Student: The target is a response regulator receiver domain-containing protein: MNNAFDGATVLILEDEAIISFDLELTAQDLGAARTVCAFSLREARDAVDAGRFDIAILDVNLPDGSSEALASRLEATGTLVIFHTGHGDPDTLGAHCPSAGFVAKPSSPQQIAAEAARLRAAAT

The starting nanobody is: QVQLQESGGGLVQAGGSLRLSCAASGRTSSLYVMGWFRQAPGKEREFVTAILLLSGSTNYADSVKGRFTISRDNAKNTAYLQMNSLKPEDTAVYYCAGYSRGSYGGVLDLQYWGQGTQVTVSS

Folding the sequences together gives this model.
Amino acid sequence: MNNAFDGATVLILEDEAIISFDLELTAQDLGAARTVCAFSLREARDAVDAGRFDIAILDVNLPDGSSEALASRLEATGTLVIFHTGHGDPDTLGAHCPSAGFVAKPSSPQQIAAEAARLRAAAT
Amino acid sequence: QVQLQESGGGLVQAGGSLRLSCAASGRTSSLYVMGWFRQAPGKEREFVTAILLLSGSTNYADSVKGRFTISRDNAKNTAYLQMNSLKPEDTAVYYCAGYSRGSYGGVLDLQYWGQGTQVTVSS
Repeated sequence: MNNAFDGATVLILEDEAIISFDLELTAQDLGAARTVCAFSLREARDAVDAGRFDIAILDVNLPDGSSEALASRLEATGTLVIFHTGHGDPDTLGAHCPSAGFVAKPSSPQQIAAEAARLRAAAT
Repeated sequence: QVQLQESGGGLVQAGGSLRLSCAASGRTSSLYVMGWFRQAPGKEREFVTAILLLSGSTNYADSVKGRFTISRDNAKNTAYLQMNSLKPEDTAVYYCAGYSRGSYGGVLDLQYWGQGTQVTVSS
């Protein structure tokens, strides 16, 4: 199976540790080669400054700001961006991040895998 | 289906150390995360630290970074909290938490709690 996570380097931005670990487990179960967990917007910026990611799973709102600008940076470099959100206006986020995907909290691994595959197919 | 039992609490002088243990029993193969929360008198329960049991990935609250270390022994189904450089503000009941995936398979929504162990740090 050629899912978008297989062999991928994945960024996870989520400030709640348990949710972050659930997303890390999901990425690993789907075959990610490397996961990087950032627990704040600052940590995520540092990670993006330091390297490239194939997939980014981002909470929209963090205690230290919104991830929308970071998502735009990631999209500009070819990263598949998925917003993992409990409260998001997809139409508003779509205007800022037109290629991004969305998965509502709580999510399943299947929903995350399907959204990443959809984004990958659209990017070709 | 998972039972958690804390041990190792007690009274210690400021600057001292304690090591807490949390032993898990029951259906422990379903646990993916173990962690510690604490509740001081008159305050809400707050996150201290957690560890992803398979990979060893850890997360710490800012107030304990550099002083507390979480670890696990998967063969014993036990998580440990090493607390160094203790301060009076660390005084609280410390609760072990365990997390497993529920019906949805990708959400750590099954939570298990120990009964708590008192840590008191005197000046």

All structures and binding effects here are computational predictions, not experimental measurements.

How do you rate L52I, S57T and Y99Q together as changes to the binder?

Tutor: Very harmful, by prediction. In the parent sequence, L52 rests against target F21, E24 and L25, S57 hydrogen-bonds to target E24, and Y99 meets target I18. The variant has no reliable pose, and no single swap can be blamed.

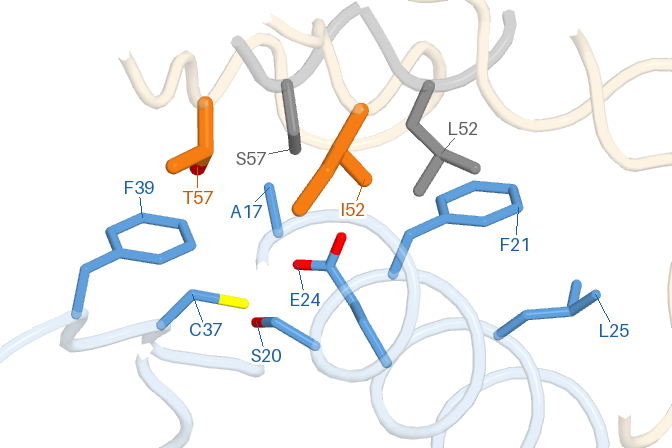
L52I and S57T near target F21, E24 and L25, with old side chains gray, new ones orange and target residues blue. The close-ups each come from a single predicted structure, whose polar contacts are dashed; the discussion ignores those that don't recur across predictions.

Student: After G105S, does binding go down?

Tutor: No, predicted binding goes up, so we keep it. This CDR3 glycine grazes target P109, and serine also brushes target S108. Binder L108 gains a backbone hydrogen bond to target D22, perhaps because the less flexible serine steadies the loop.

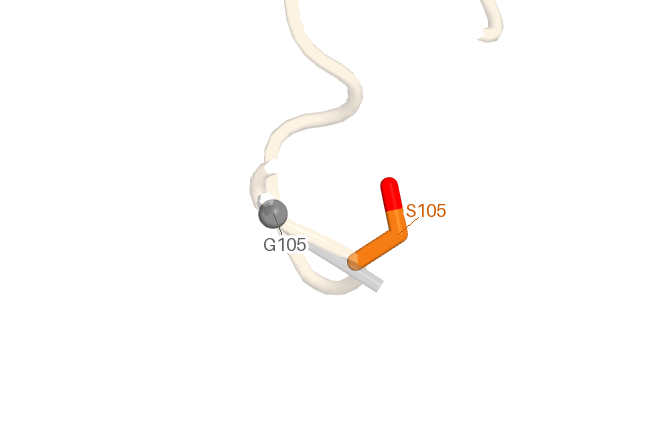
G105S in the binder.

Student: Would V33M, Y99M and G106F hurt how the binder sticks?

Tutor: Yes, they're predicted to hurt badly. Binder V33 and Y99 originally meet target F21 and I18 respectively, while G106 skims target D22 and P109. The variant cannot be placed confidently, leaving the cause unclear.

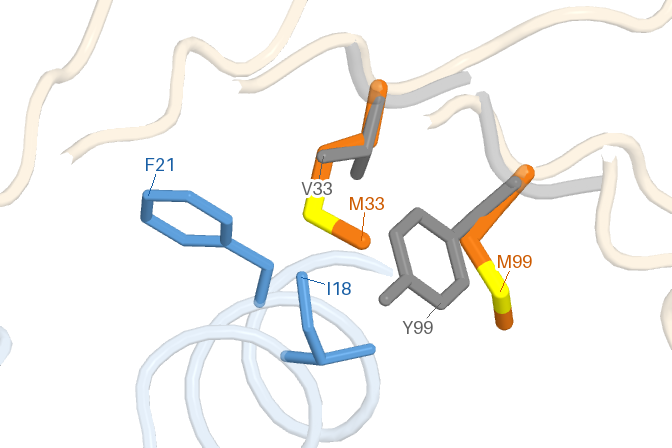
V33M and Y99M laid onto the parent's pose, beside target I18 and F21.

Student: Do S55T, S57T and S100G reduce affinity?

Tutor: No, computed affinity increases, and all three join the parent sequence. In CDR2, S55 hardly reaches target E24, whereas T55 hydrogen-bonds to it and packs against it and target Q28. T57 keeps its E24 bond and adds target F21, C37 and F39, while binder L54 gains Q28. Threonine's extra methyl plausibly adds packing without sacrificing the hydroxyl. Binder position 100 makes no lasting contact either way.

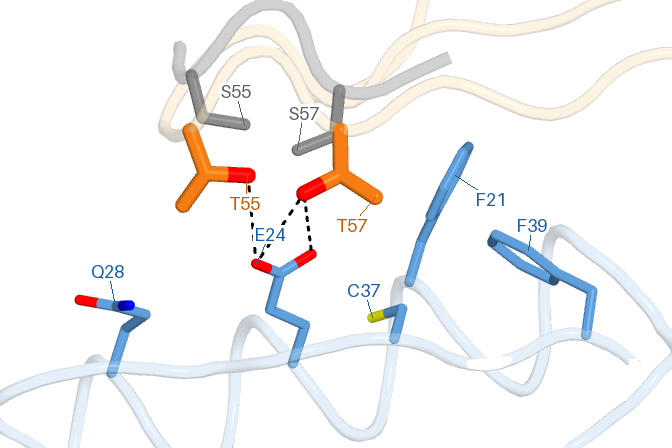
S55T and S57T with target F21, E24, Q28, C37 and F39.

Student: Does R101Y reduce affinity?

Tutor: Yes, it sharply reduces modelled affinity. R101 in CDR3 lies against target L25 and forms a salt bridge with target D29. Tyrosine yields no dependable pose, possibly because it lacks that positive charge.

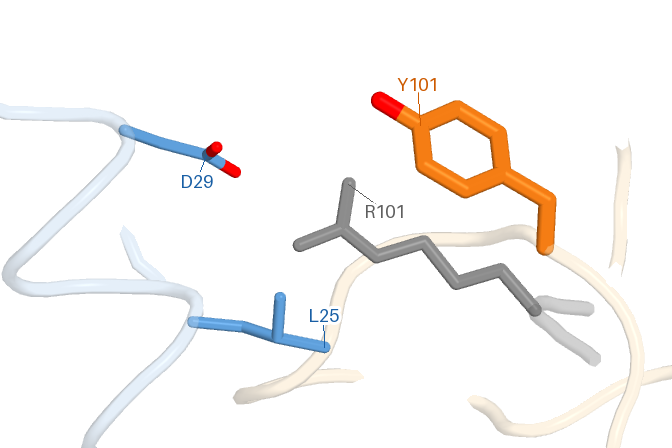
R101Y laid onto the parent's pose, beside target L25 and D29.

Student: How do you rate Y32F?

Tutor: Harmful, the predictions suggest. Y32 in CDR1 meets target L25, and phenylalanine adds target F21 and D22. However, binder L54 loses target Q28 and binder V107 loses target D22, which may outweigh the gain.

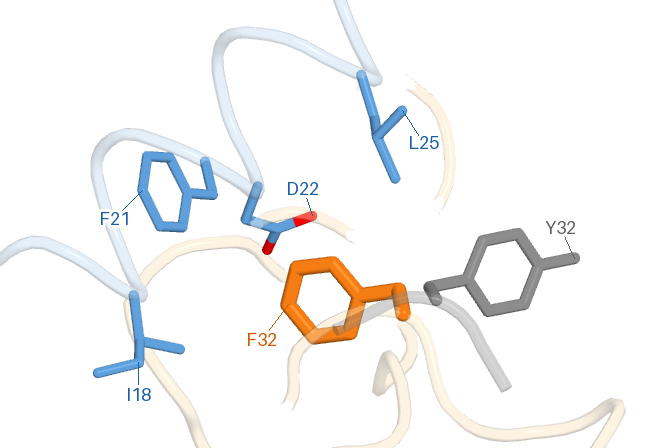
Y32F with target F21, D22 and L25.

Student: After T55S, does binding go down?

Tutor: Yes, it's expected to drop. Returning to serine loses the hydrogen bond to target E24, and binder positions 54 and 55 both lose target Q28. This isolates a contribution from T55, whose methyl may help position its hydroxyl.

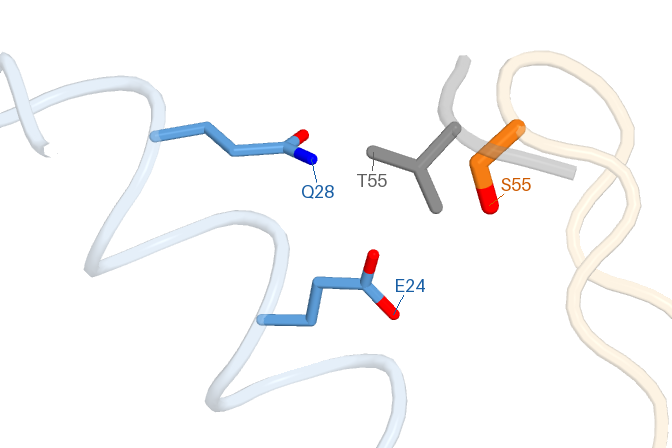
T55S with target E24 and Q28.

Student: Would T55A, N59K and L108I hurt?

Tutor: Yes, the predicted harm is large. In the parent sequence, T55 bonds to target E24, N59 meets target A17 and F39, and L108 nestles among target I18, F21, D22 and L25. No trustworthy pose emerges, and the swaps' effects cannot be separated.

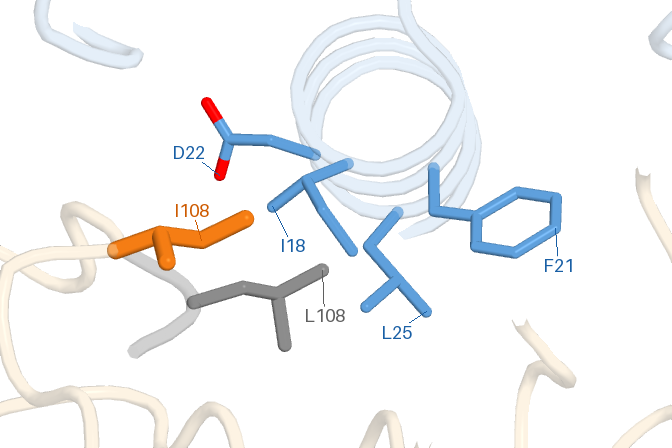
L108I with target I18, F21, D22 and L25.

Student: Does I51F reduce affinity?

Tutor: No, modelled affinity increases, so F51 enters the parent sequence. Both side chains at this CDR2 position only graze target F21, so the contacts don't explain the gain.

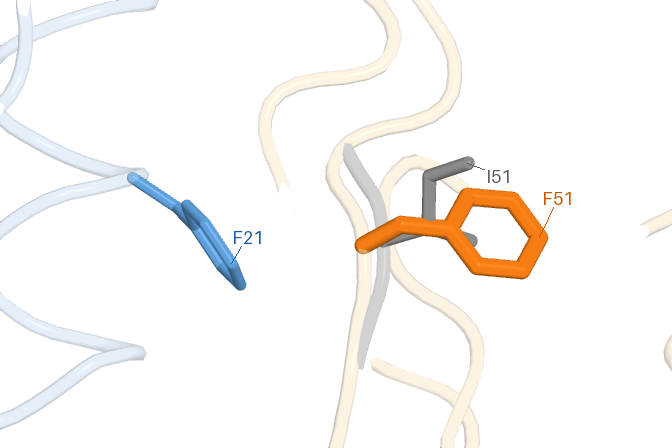
I51F with target F21.

Student: Do F51A, S105Y and L108H reduce affinity?

Tutor: Yes, they greatly reduce predicted affinity. A51 still grazes target F21, but Y105 and H108 make no stable contact. Binder L52 also loses target L25, and T57 loses target F39. Polar histidine may suit leucine's largely hydrophobic patch poorly, though that swap isn't isolated.

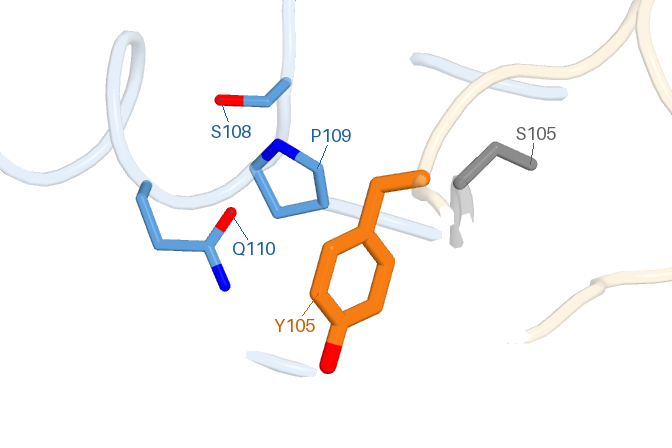
S105Y with target S108, P109 and Q110.

Student: How do you rate Y99R?

Tutor: Very harmful, as modelled. This CDR3 arginine keeps target I18 and adds a salt bridge to target D22, but the pose shifts. Binder Y104 gains target S107 and S108, and binder L108 gains target I19. Meanwhile, binder A50 loses target F21, and L52 and L54 lose target L25. The new charge pair apparently cannot repay the lost CDR2 packing.

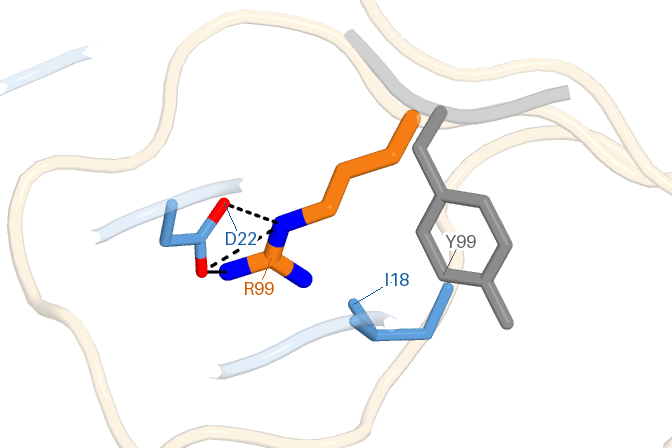
Y99R with target I18 and D22.

Student: After L52Q, does binding go down?

Tutor: Yes, computed binding falls steeply. Leucine in CDR2 spans target F21, E24 and L25, while glutamine retains only F21. Binder L54 loses target L25 and Q28, and T55 also loses Q28. A polar amide seems ill suited to this greasy stretch of helix.

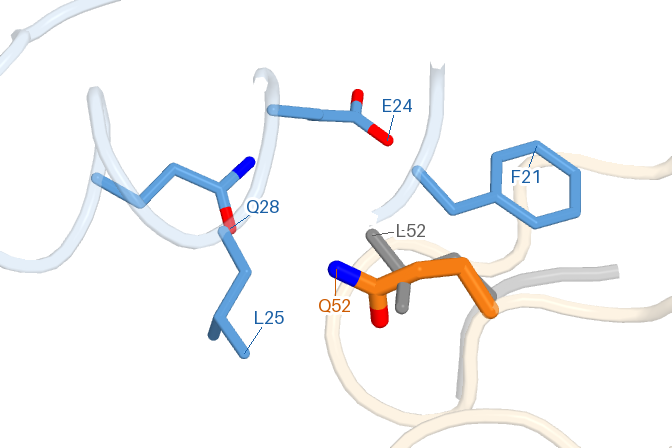
L52Q with target F21, E24, L25 and Q28.

Student: Would N59V hurt?

Tutor: Yes, it's predicted to hurt a lot. Valine at this CDR2 site keeps target A17 and F39 and even adds target F21, so the contacts leave the loss unexplained.

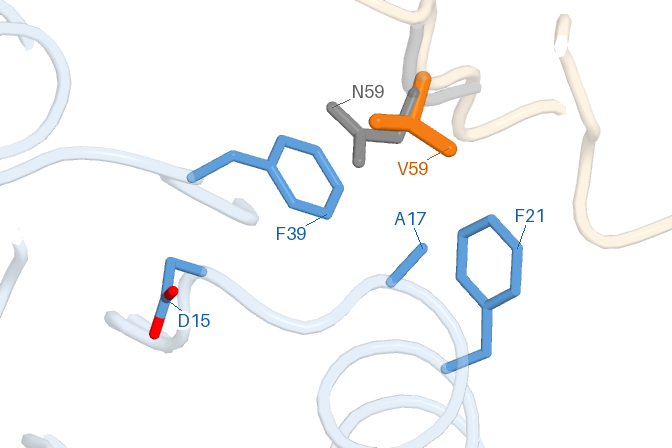
N59V with target D15, A17, F21 and F39.

Student: Does N59Y reduce affinity?

Tutor: Yes, expected affinity decreases sharply, although tyrosine also meets target A17 and F39. Since valine fares poorly too, asparagine's compact polar amide may matter in a way the contacts don't reveal.

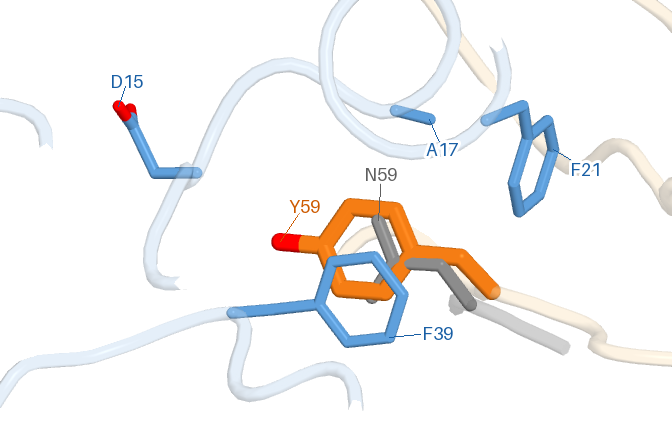
N59Y with target D15, A17, F21 and F39.

Student: Do T57W, T58L and L108M reduce affinity?

Tutor: Yes, they cut predicted affinity heavily, leaving no credible pose. Tryptophan removes the hydroxyl that bonds to target E24, and methionine replaces the branched leucine lying on the target helix. Binder T58 originally just brushes target F39. Any of them could contribute.

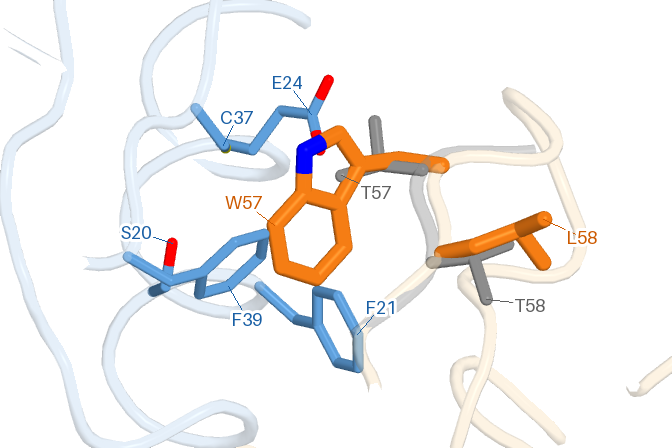
T57W and T58L laid onto the parent's pose, near target F21, E24, C37 and F39.

Student: How do you rate L52F?

Tutor: Harmful, by prediction. Phenylalanine keeps target F21, E24 and L25, but binder A50 loses F21, and binder L54 loses L25 and Q28. The larger ring may displace its neighbors. Together with L52Q, this suggests both shape and hydrophobicity matter.

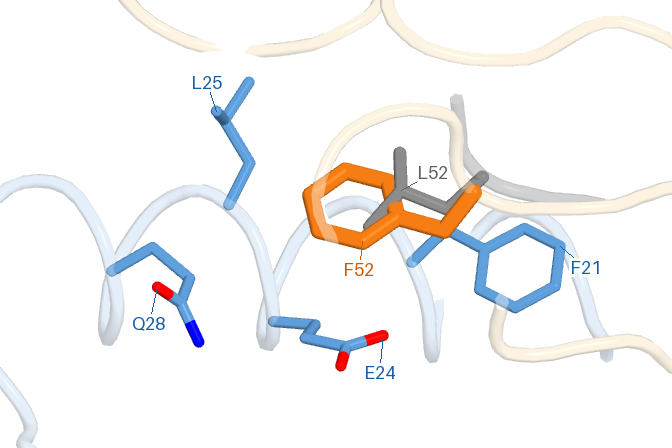
L52F with target F21, E24, L25 and Q28.

Student: After L54F, T55D and G106Y, does binding go down?

Tutor: Yes, modelled binding goes far down. F54 keeps target Q28 but loses target L25, and D55 trades a hydrogen bond for a probably repulsive negative charge beside target E24. Y106 sits more fully against target P109, while binder A50 loses target F21. Each swap's share is unknown.

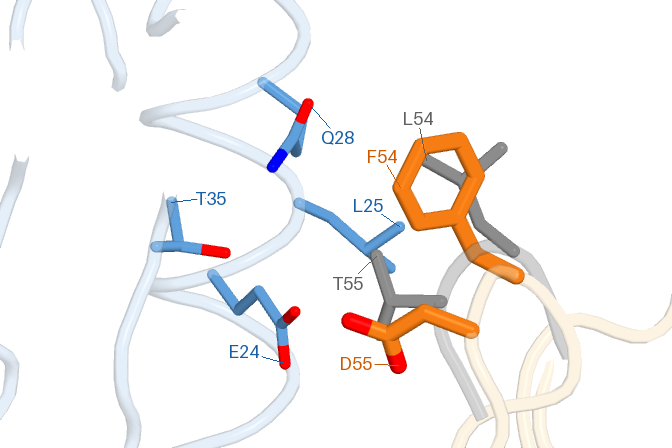
T55D and L54F with target E24, L25 and Q28.

Student: Which design is best overall?

Tutor: The one carrying I51F, S55T, S57T, S100G and G105S. It is predicted to bind far better than the start, with a confidently modelled interface: QVQLQESGGGLVQAGGSLRLSCAASGRTSSLYVMGWFRQAPGKEREFVTAFLLLTGTTNYADSVKGRFTISRDNAKNTAYLQMNSLKPEDTAVYYCAGYGRGSYSGVLDLQYWGQGTQVTVSS

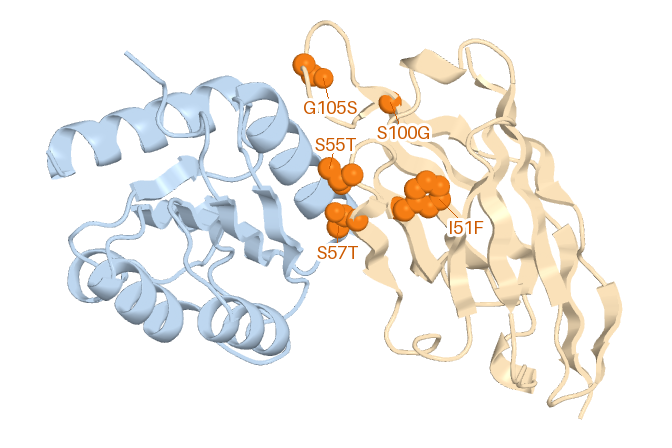
The final complex, with target pale blue, binder pale orange and changed side chains as orange spheres.

Student: What does this target want from a binder?

Tutor: The predictions favor hydrophobic cover for the target's helical I18, F21 and L25. Binder leucines 52 and 108 are central, supported by Y32, V33, A50, L54 and Y99. Binder F47 and N59 meet target A17, with asparagine preferred at 59.

Around that patch, they favor partners for the target's acids: threonines at binder 55 and 57 for E24, arginine at 101 for D29, and the L108 backbone for D22. Framework K65 also pairs with target E43, though no variant tests it. Binder F51 and S105 are favored despite little direct contact.

They disfavor a polar or aromatic replacement at binder 52, valine or tyrosine at 59, phenylalanine at 32, tyrosine at 101, and probably an acid beside target E24. They also warn against new contacts, even a salt bridge, that come at the cost of CDR2 packing.